Designing a minibinder against dephospho-CoA kinase

The target is dephospho-CoA kinase from an unclassified Elusimicrobiota organism, the enzyme that completes coenzyme A synthesis. The site is a mostly helical surface with both nonpolar and charged patches, and the binder has three helices and 67 residues.

Target sequence, possibly a single domain: MRIIGLTGGIASGKSLVLNEFQRVGISIISADAIAREIFYKKDVLIEVKKIFGTVDRNRIANIIFSNSKKKKLLEKIIHPKVVFELRKQIDKLRKRKLKIVIVDIPLLYEVGLEYLFNKIIVVNCSKEQQIERLIKRDKISIKEALKKIKSQITLSNKINKADYVIDNKDTKSKIKKEVKKILDKIL

Starting binder: MTAAERRRQFGRDFRRASRAAGLTSEQEKEAFRRANAIMRAARFSGLDDGFDVSLEQIRAFLRQFVQ

Backbone model:
Amino acid sequence: MRIIGLTGGIASGKSLVLNEFQRVGISIISADAIAREIFYKKDVLIEVKKIFGTVDRNRIANIIFSNSKKKKLLEKIIHPKVVFELRKQIDKLRKRKLKIVIVDIPLLYEVGLEYLFNKIIVVNCSKEQQIERLIKRDKISIKEALKKIKSQITLSNKINKADYVIDNKDTKSKIKKEVKKILDKIL
Amino acid sequence: MTAAERRRQFGRDFRRASRAAGLTSEQEKEAFRRANAIMRAARFSGLDDGFDVSLEQIRAFLRQFVQ
């Protein structure tokens, strides 16, 4: 079974690509969904309450915003358990003799998880498209959209490291073609 | 308040707090970049990407940029 990481830049249209993979019957694992599930495990909640005095996710997000030590403590608790659960879910799918699994990890390169995957797909779009989609989605200024784009590893750097690139530069209708091309290469 | 309104308010509060702390334009730019990176990464730690950050928390964050 091939274990495929899927990522892209902010507002690159990654969700449209994921929806198309699901539509054609490919199994998807969401790393963010796993992280949320891990947070609510009993052993995790006990440690979170010791560090933060609360289990309220919004209050904890506020605390780690200004406290890098507590941010690192939370990451030390959560991230290893996310990786373990991810491997466990992949193994269940392997036992079902599936040919491919796609793991959706928005910050794949930023958190250094390249080693988990046989291949990595990056969803590409133009910087102009990222700006337009951020402005529309978040109702922010052009200046704010540019700052958000600059706060990540650049999309060009991600493409240089990727095994496959799915091109979402023109229209949403081309996503079906790009997904088919990638599946022909992988299968 | 919508997610977009919270993001705008965060932007206004961040700029105001940065100016009050005496940050240069370059310091403010870097601080805002790091703040946004923290909020985006929170989902991989099982949190919401919340922009409901208080002005006091913004001030606390900015202390690392004022020596």
């Amino acid at each position: 079974m091939r274990i495929i990481g899927l990522t892209g830049g902010i507002a690159s249209g990654k969700s449209l690509v994921l929806n198309e993979f699901q539509r054609v019957g490919i199994s998807i694992i969401s790393a963010d969904a796993i992280a949320r599930e891990i947070f609510y495990k009993k052993d995790v909640l006990i440690e979170v309450k010791k560090i933060f005095g609360t289990v309220d996710r919004n209050r904890i997000a506020n605390i780690i915003f200004s406290n890098s030590k507590k941010k690192k403590l939370l990451e030390k608790i959560i991230h290893p358990k996310v990786v373990f659960e991810l491997r466990k879910q992949i193994d269940k799918l392997r036992k079902r003799k599936l040919k491919i699994v796609i793991v959706d990890i928005p910050l794949l390169y930023e958190v250094g998880l390249e080693y988990l995957f046989n291949k990595i797909i990056v969803v590409n779009c133009s910087k102009e498209q990222q700006i337009e989609r951020l402005i529309k989605r978040d109702k922010i200024s052009i200046k704010e959209a540019l700052k958000k784009i600059k706060s990540q590893i650049t999309l060009s750097n991600k493409i240089n490291k990727a095994d496959y690139v799915i091109d979402n530069k023109d229209t949403k209708s081309k996503i079906k073609k790009e997904v088919k091309k990638i599946l022909d290469k992988i299968l | 308040m919508t997610a977009a309104e919270r993001r705008r308010q965060f932007g206004r509060d961040f700029r105001r707090a940065s100016r009050a702390a005496g940050l240069t334009s370059e310091q403010e730019k870097e601080a805002f970049r790091r703040a946004n990176a923290i909020m985006r990464a929170a989902r991989f730690s099982g949190l919401d990407d919340g922009f409901d950050v208080s002005l006091e928390q913004i001030r606390a964050f900015l202390r690392q940029f004022v020596q």

All structures and effects on binding are computed, not measured, and reflect how a structure predictor rates the interface. Each step mutates the parent, meaning the best design so far. Target residues are labelled as such; all others belong to the binder.

Step 1, A41S+S45L+Q57R, is predicted to improve binding. In helix 2, L45 gives up the serine's hydrogen bond to target H79 but lies against target L74, E75, I78 and H79, plausibly filling a largely nonpolar hollow. In helix 3, R57 keeps the hydrogen bond to target S66 and adds contact with target N62 and I63. S41 stays peripheral. All three carry forward.

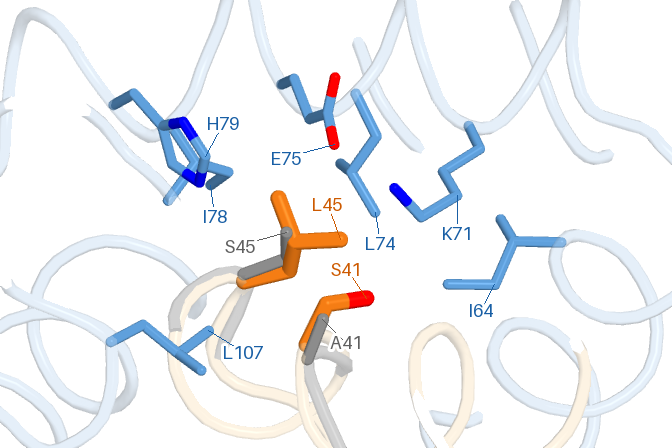
S45L and A41S near target K71, L74, I78 and H79, with old side chains gray, new ones orange and target residues blue. In every panel, a dashed line is a polar contact in that particular model; some don't hold up in repeat predictions, and the text doesn't count them.

Step 2, R33N+V53A+I58T, is strongly disfavored by the calculation, which cannot place the binder reliably. In the parent, R33 meets target S151, loop residue V53 rests on target F65, and I58 grazes that ring. Smaller or more polar replacements may leave F65 poorly covered.

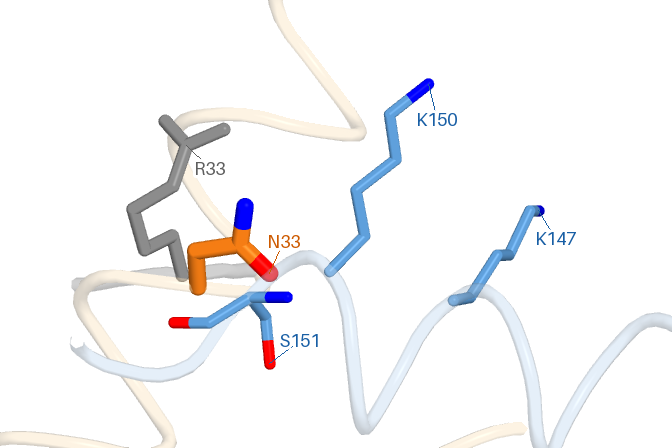
R33N laid onto the parent's pose, near target K147, K150 and S151.

R33I alone, step 3, is predicted to boost binding and is kept. This helix 2 position retains target S151 and gains target K150. Isoleucine probably suits the lysine's hydrocarbon stem while removing a positive charge from a lysine-rich neighborhood.

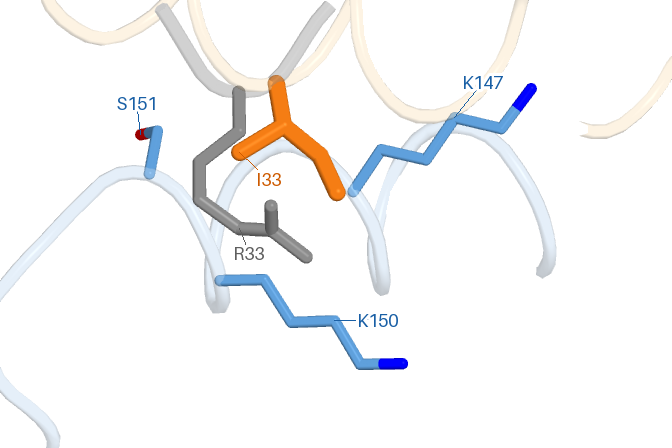
R33I beside target K147, K150 and S151.

In step 4, L47Q is predicted to destabilize the complex severely. L47, in the loop after helix 2, occupies a pocket of target F39, R57, I60, A61 and I64, whereas glutamine holds only target R57. A polar amide seems a poor match for these greasy walls, and leucine stays.

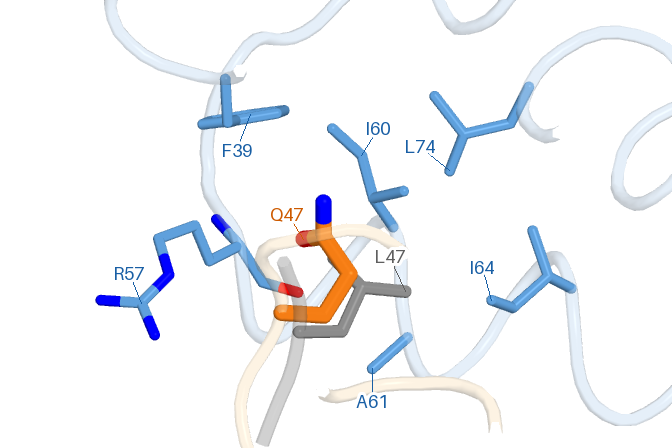
L47Q among target F39, R57, I60, A61 and I64.

Step 5, D13L+R43K+V53I, is expected to help and becomes the parent. The larger I53 keeps target F65 and also reaches target N62. K43, in helix 2, stays against target D32 without the arginine's salt bridge, while D48 gains one to target R36. L13, in helix 1, makes no lasting contact. The snugger fit at 53 may contribute, though it is not tested alone.

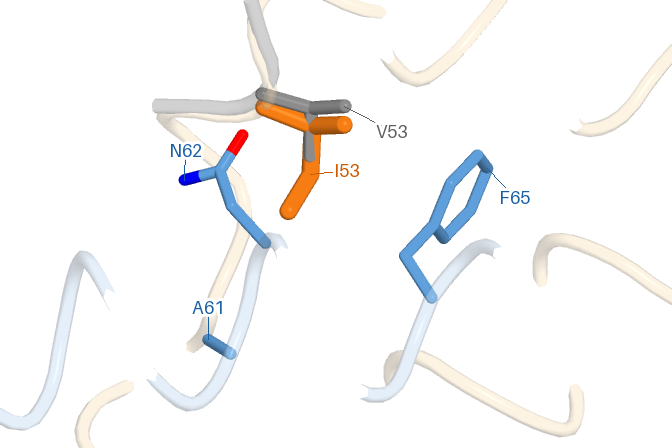
V53I next to target A61, N62 and F65.

Step 6, R7D+R15N+L45H+G46M, is predicted to impair binding sharply, leaving no dependable bound structure. It removes the helix 1 arginines that pair with target D138 and E144, and puts a polar ring where L45 meets target L74. It also adds bulk at loop residue G46, close to target A35 and F39. Any of these could be responsible.

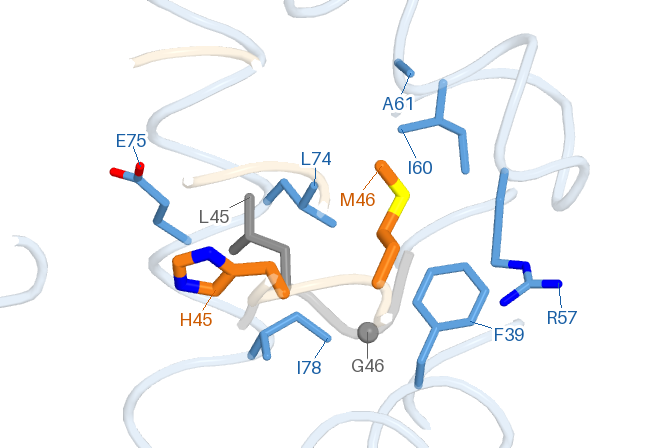
L45H and G46M near target F39, R57, L74 and E75.

The calculation disfavors step 7, R7Y+R8D+F32L. Y7 trades the salt bridge with target D138 for contact with target K148, and D8 lets go of target K139. In helix 2, F32 spans target K147, K148 and S151, but leucine only brushes target K147. The broad ring likely covers those lysine stems better. The parent stands.

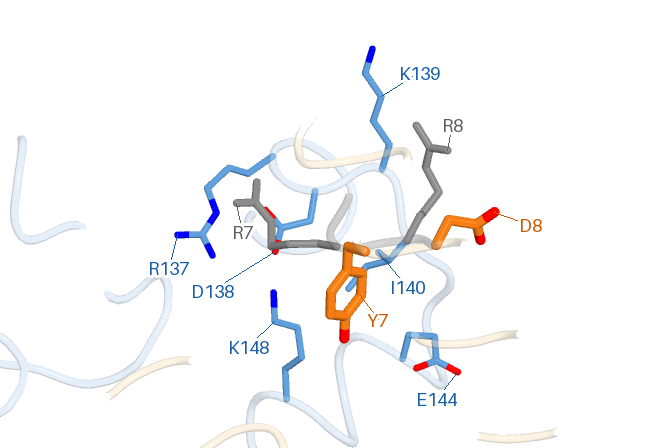
R7Y and R8D near target R137, D138, K139 and K148.

Step 8, E30R+M39A+D52N+A60L, is predicted to stabilize the complex and is adopted. Loop residue N52 keeps its backbone hydrogen bond to target N62 and adds a hydrogen bond to target N58. L60, in helix 3, settles against target S66. A39 loses the methionine's contact with target F65, which I58 now engages, and R30 has no steady partner. The additions apparently outweigh the losses, which include D48's salt bridges to target R36 and R57.

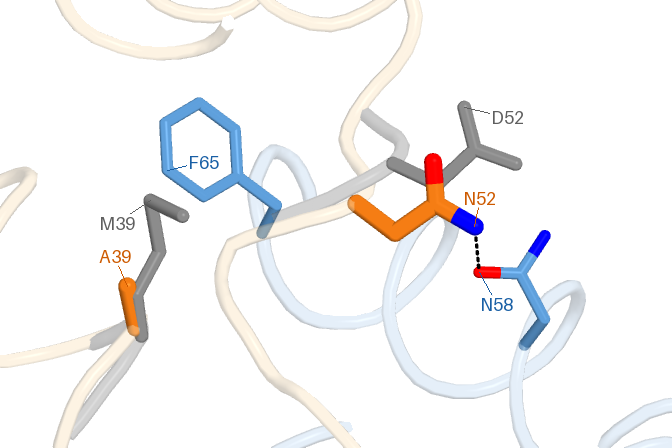
D52N and M39A with target N58 and F65.

Step 9, R7Y+K43L+F61V, is expected to hurt considerably. Y7 again turns to target K148. L43 only skims target D32 and A35, with no charge to complement the aspartate. V61, in helix 3, still meets target F65 and S66, though with a smaller side chain than phenylalanine. None is kept.

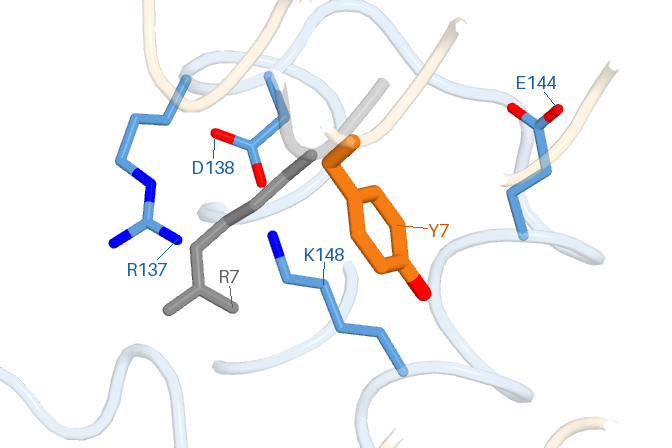
R7Y near target R137, D138, E144 and K148.

With A35E+K43E+D48E, step 10, predicted binding diminishes greatly and the binder's position becomes uncertain. A35, in helix 2, sits against target F65, an awkward place for a charge, and E43 would face the like-charged target D32. E48 lengthens the acid beside target R57. The first two look the likelier causes.

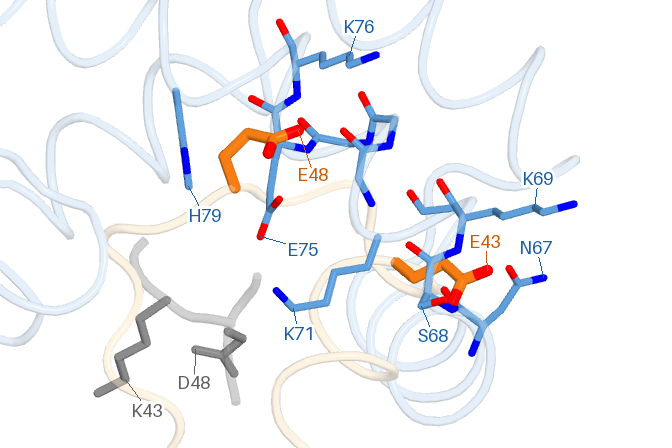
K43E and D48E laid onto the parent's pose, with target K71, L74, E75 and H79 among the residues drawn.

Step 11, Q9R+G11D+R19K, all in helix 1, is favored by the calculation and carried forward. Where glycine has no steady contact, D11 forms a salt bridge with target K148 and touches target I140, despite the nearby negative charge of target D138. R9 and K19 have no lasting partners. E28 also pairs with target K147, so better charge matching along this edge is a plausible explanation.

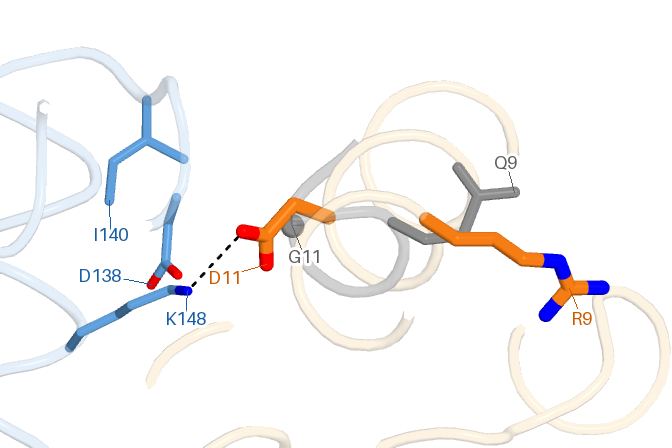
G11D and Q9R with target D138, I140 and K148.

For step 12, R40T+K43Y+N52Q, the prediction is much impaired binding. In helix 2, position 40 swaps target I10 for target L107, and Y43 makes only glancing contact with target D32. Q52 bonds to target N58 and N62 through backbone, but loses the asparagine's close fit against target N58, perhaps because it is longer.

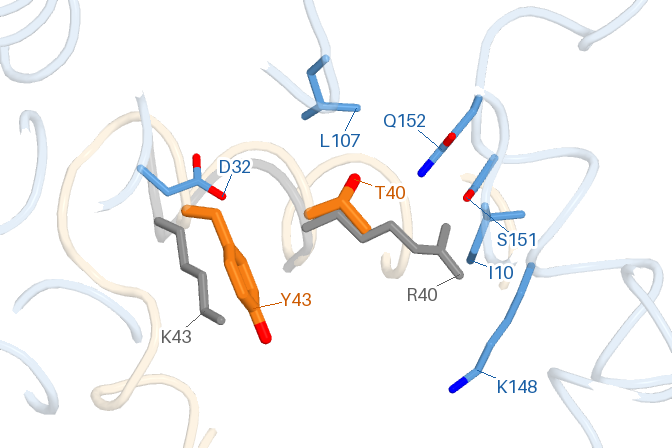
R40T and K43Y near target I10, D32, L107 and S151.

Step 13, R8N+I58P+F61Y, is predicted to destabilize the complex substantially. R8 hydrogen bonds to the backbone of target R137 and lies along target D138 and K139; the shorter N8 manages only a bond to the target D138 backbone. P58 leaves target F65 and may distort helix 3, while Y61 keeps the phenylalanine's partners.

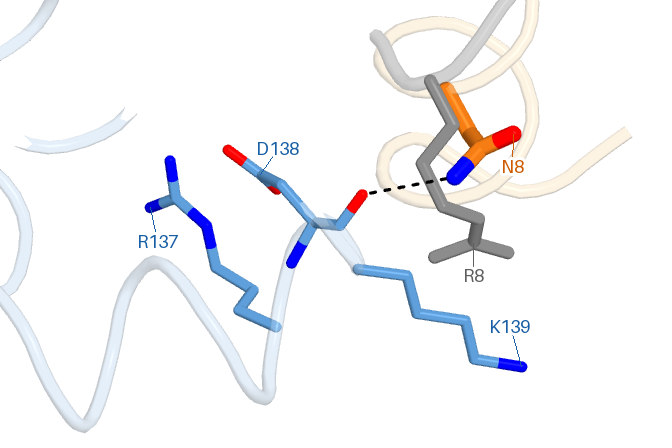
R8N beside target R137, D138 and K139.

Step 14, I53A+S54D+R57Y+L60K, is heavily disfavored by the calculation. A53 retains target F65 but loses target N62, and Y57 drops the hydrogen bond to target S66. D54 and K60 preserve their contacts, but N52 loses its backbone bond to target N62. The binder's hold on this target helix seems to loosen.

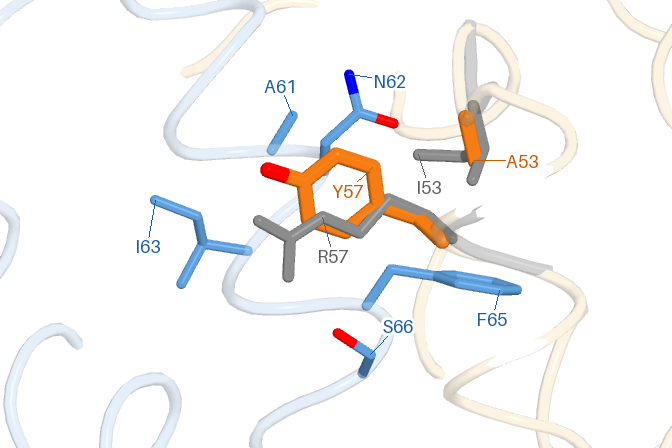
R57Y and I53A along target N62, I63, F65 and S66.

Step 15, L45V+L47M+N52Q, is predicted to diminish binding markedly. V45 exchanges target H79 for target I78, M47 meets the same pocket residues as leucine, and Q52 again loses the close fit against target N58. F44 also slips off target A31. These modest shifts do not fully explain so large an effect.

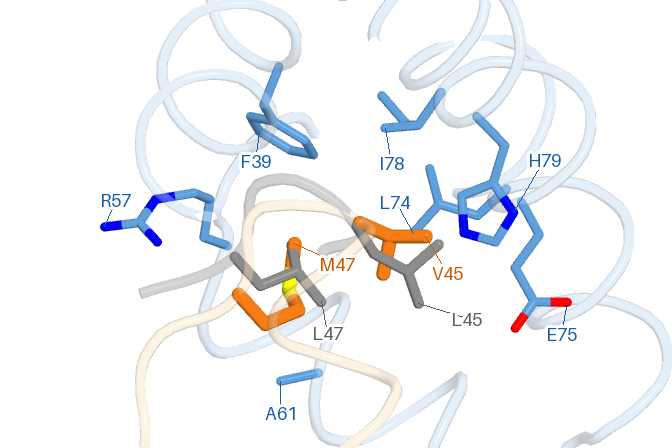
L45V and L47M among target F39, A61, L74, I78 and H79.

In step 16, R8H+K43R+L47F is expected to hurt badly. H8 loses the bond to the target R137 backbone. Yet R43 makes a salt bridge with target D32, and F47 extends to target I64 and L74. The larger ring may shift the binder, since N52 loses its hydrogen bond to target N58 and F61 leaves target S66.

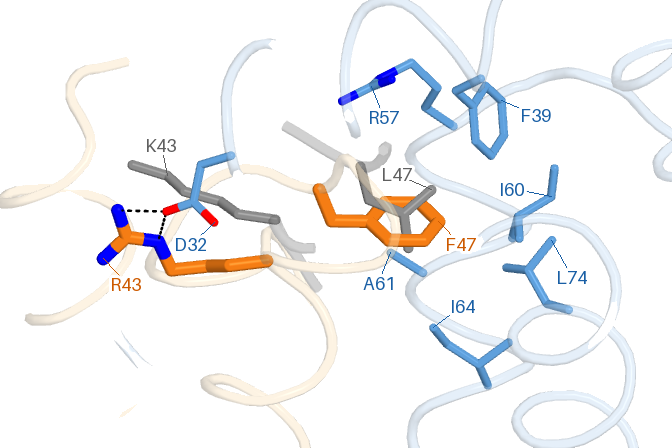
L47F and K43R with target D32, F39, I64 and L74.

Step 17, R8Y+D11S+K43R, is predicted to impair binding. Y8 keeps target K139 but not the bond to the target R137 backbone, and the neutral S11 gives up the salt bridge to target K148. R43 touches target D32 much as lysine does, so the helix 1 losses are the likelier cause.

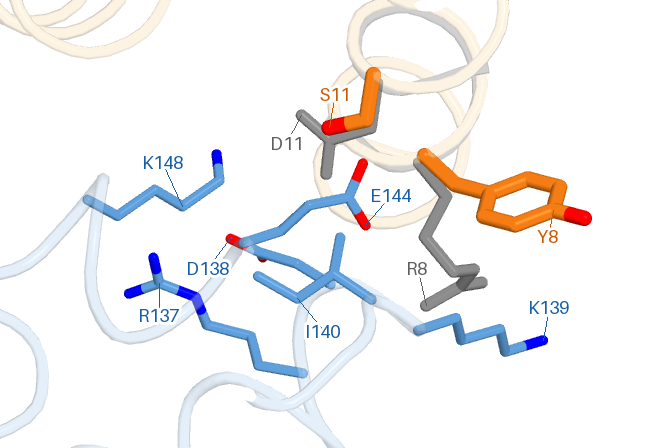
R8Y and D11S near target R137, K139, I140 and K148.

The best design overall is the parent from step 11, combining steps 1, 3, 5, 8 and 11. Its modelled interface is confident, and it is predicted to bind far better than the start.

Final binder: MTAAERRRRFDRLFRRASKAAGLTSEQEKRAFIRANAIARSAKFLGLDDGFNISLERIRLFLRQFVQ

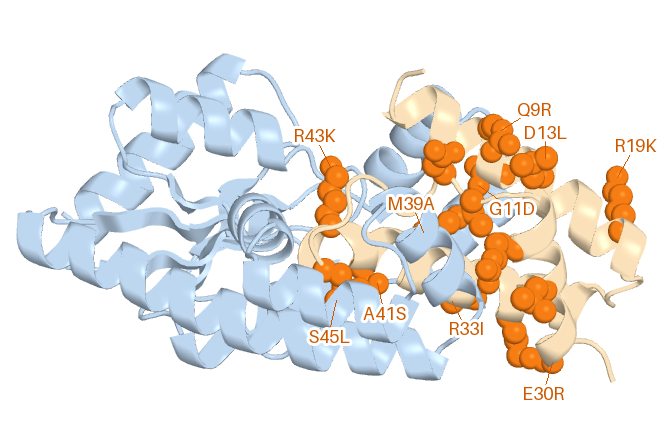
The final complex, with the target pale blue, the binder pale orange and side chains that differ from the start as orange spheres.

The predictions favor a nonpolar core, with L47 in the pocket around target F39 and I60, and L45 against target L74 and H79. Beside them, F44, which is never varied, meets target H79, V82, V111 and L113. Target F65 is covered by F10, A35, I38, I53, I58 and F61, while N52, the S54 backbone and R57 hydrogen bond to target N58, N62 and S66.

At the charged edge, the favored design places R7 by target D138, R8 by the target R137 backbone, D11 by target K148, R15 by target E144 and E28 by target K147. F32 and I33 lie against target lysines, and K43 faces target D32.

The calculations argue against glutamine at 47, and even nonpolar substitutes for either core leucine appear only in disfavored designs. The same holds for shrinking the residues around target F65, removing the positive charge at 43, lengthening N52, and replacing R7 or R8. Only R33I and L47Q are tested singly, so the other preferences are inferred from combinations.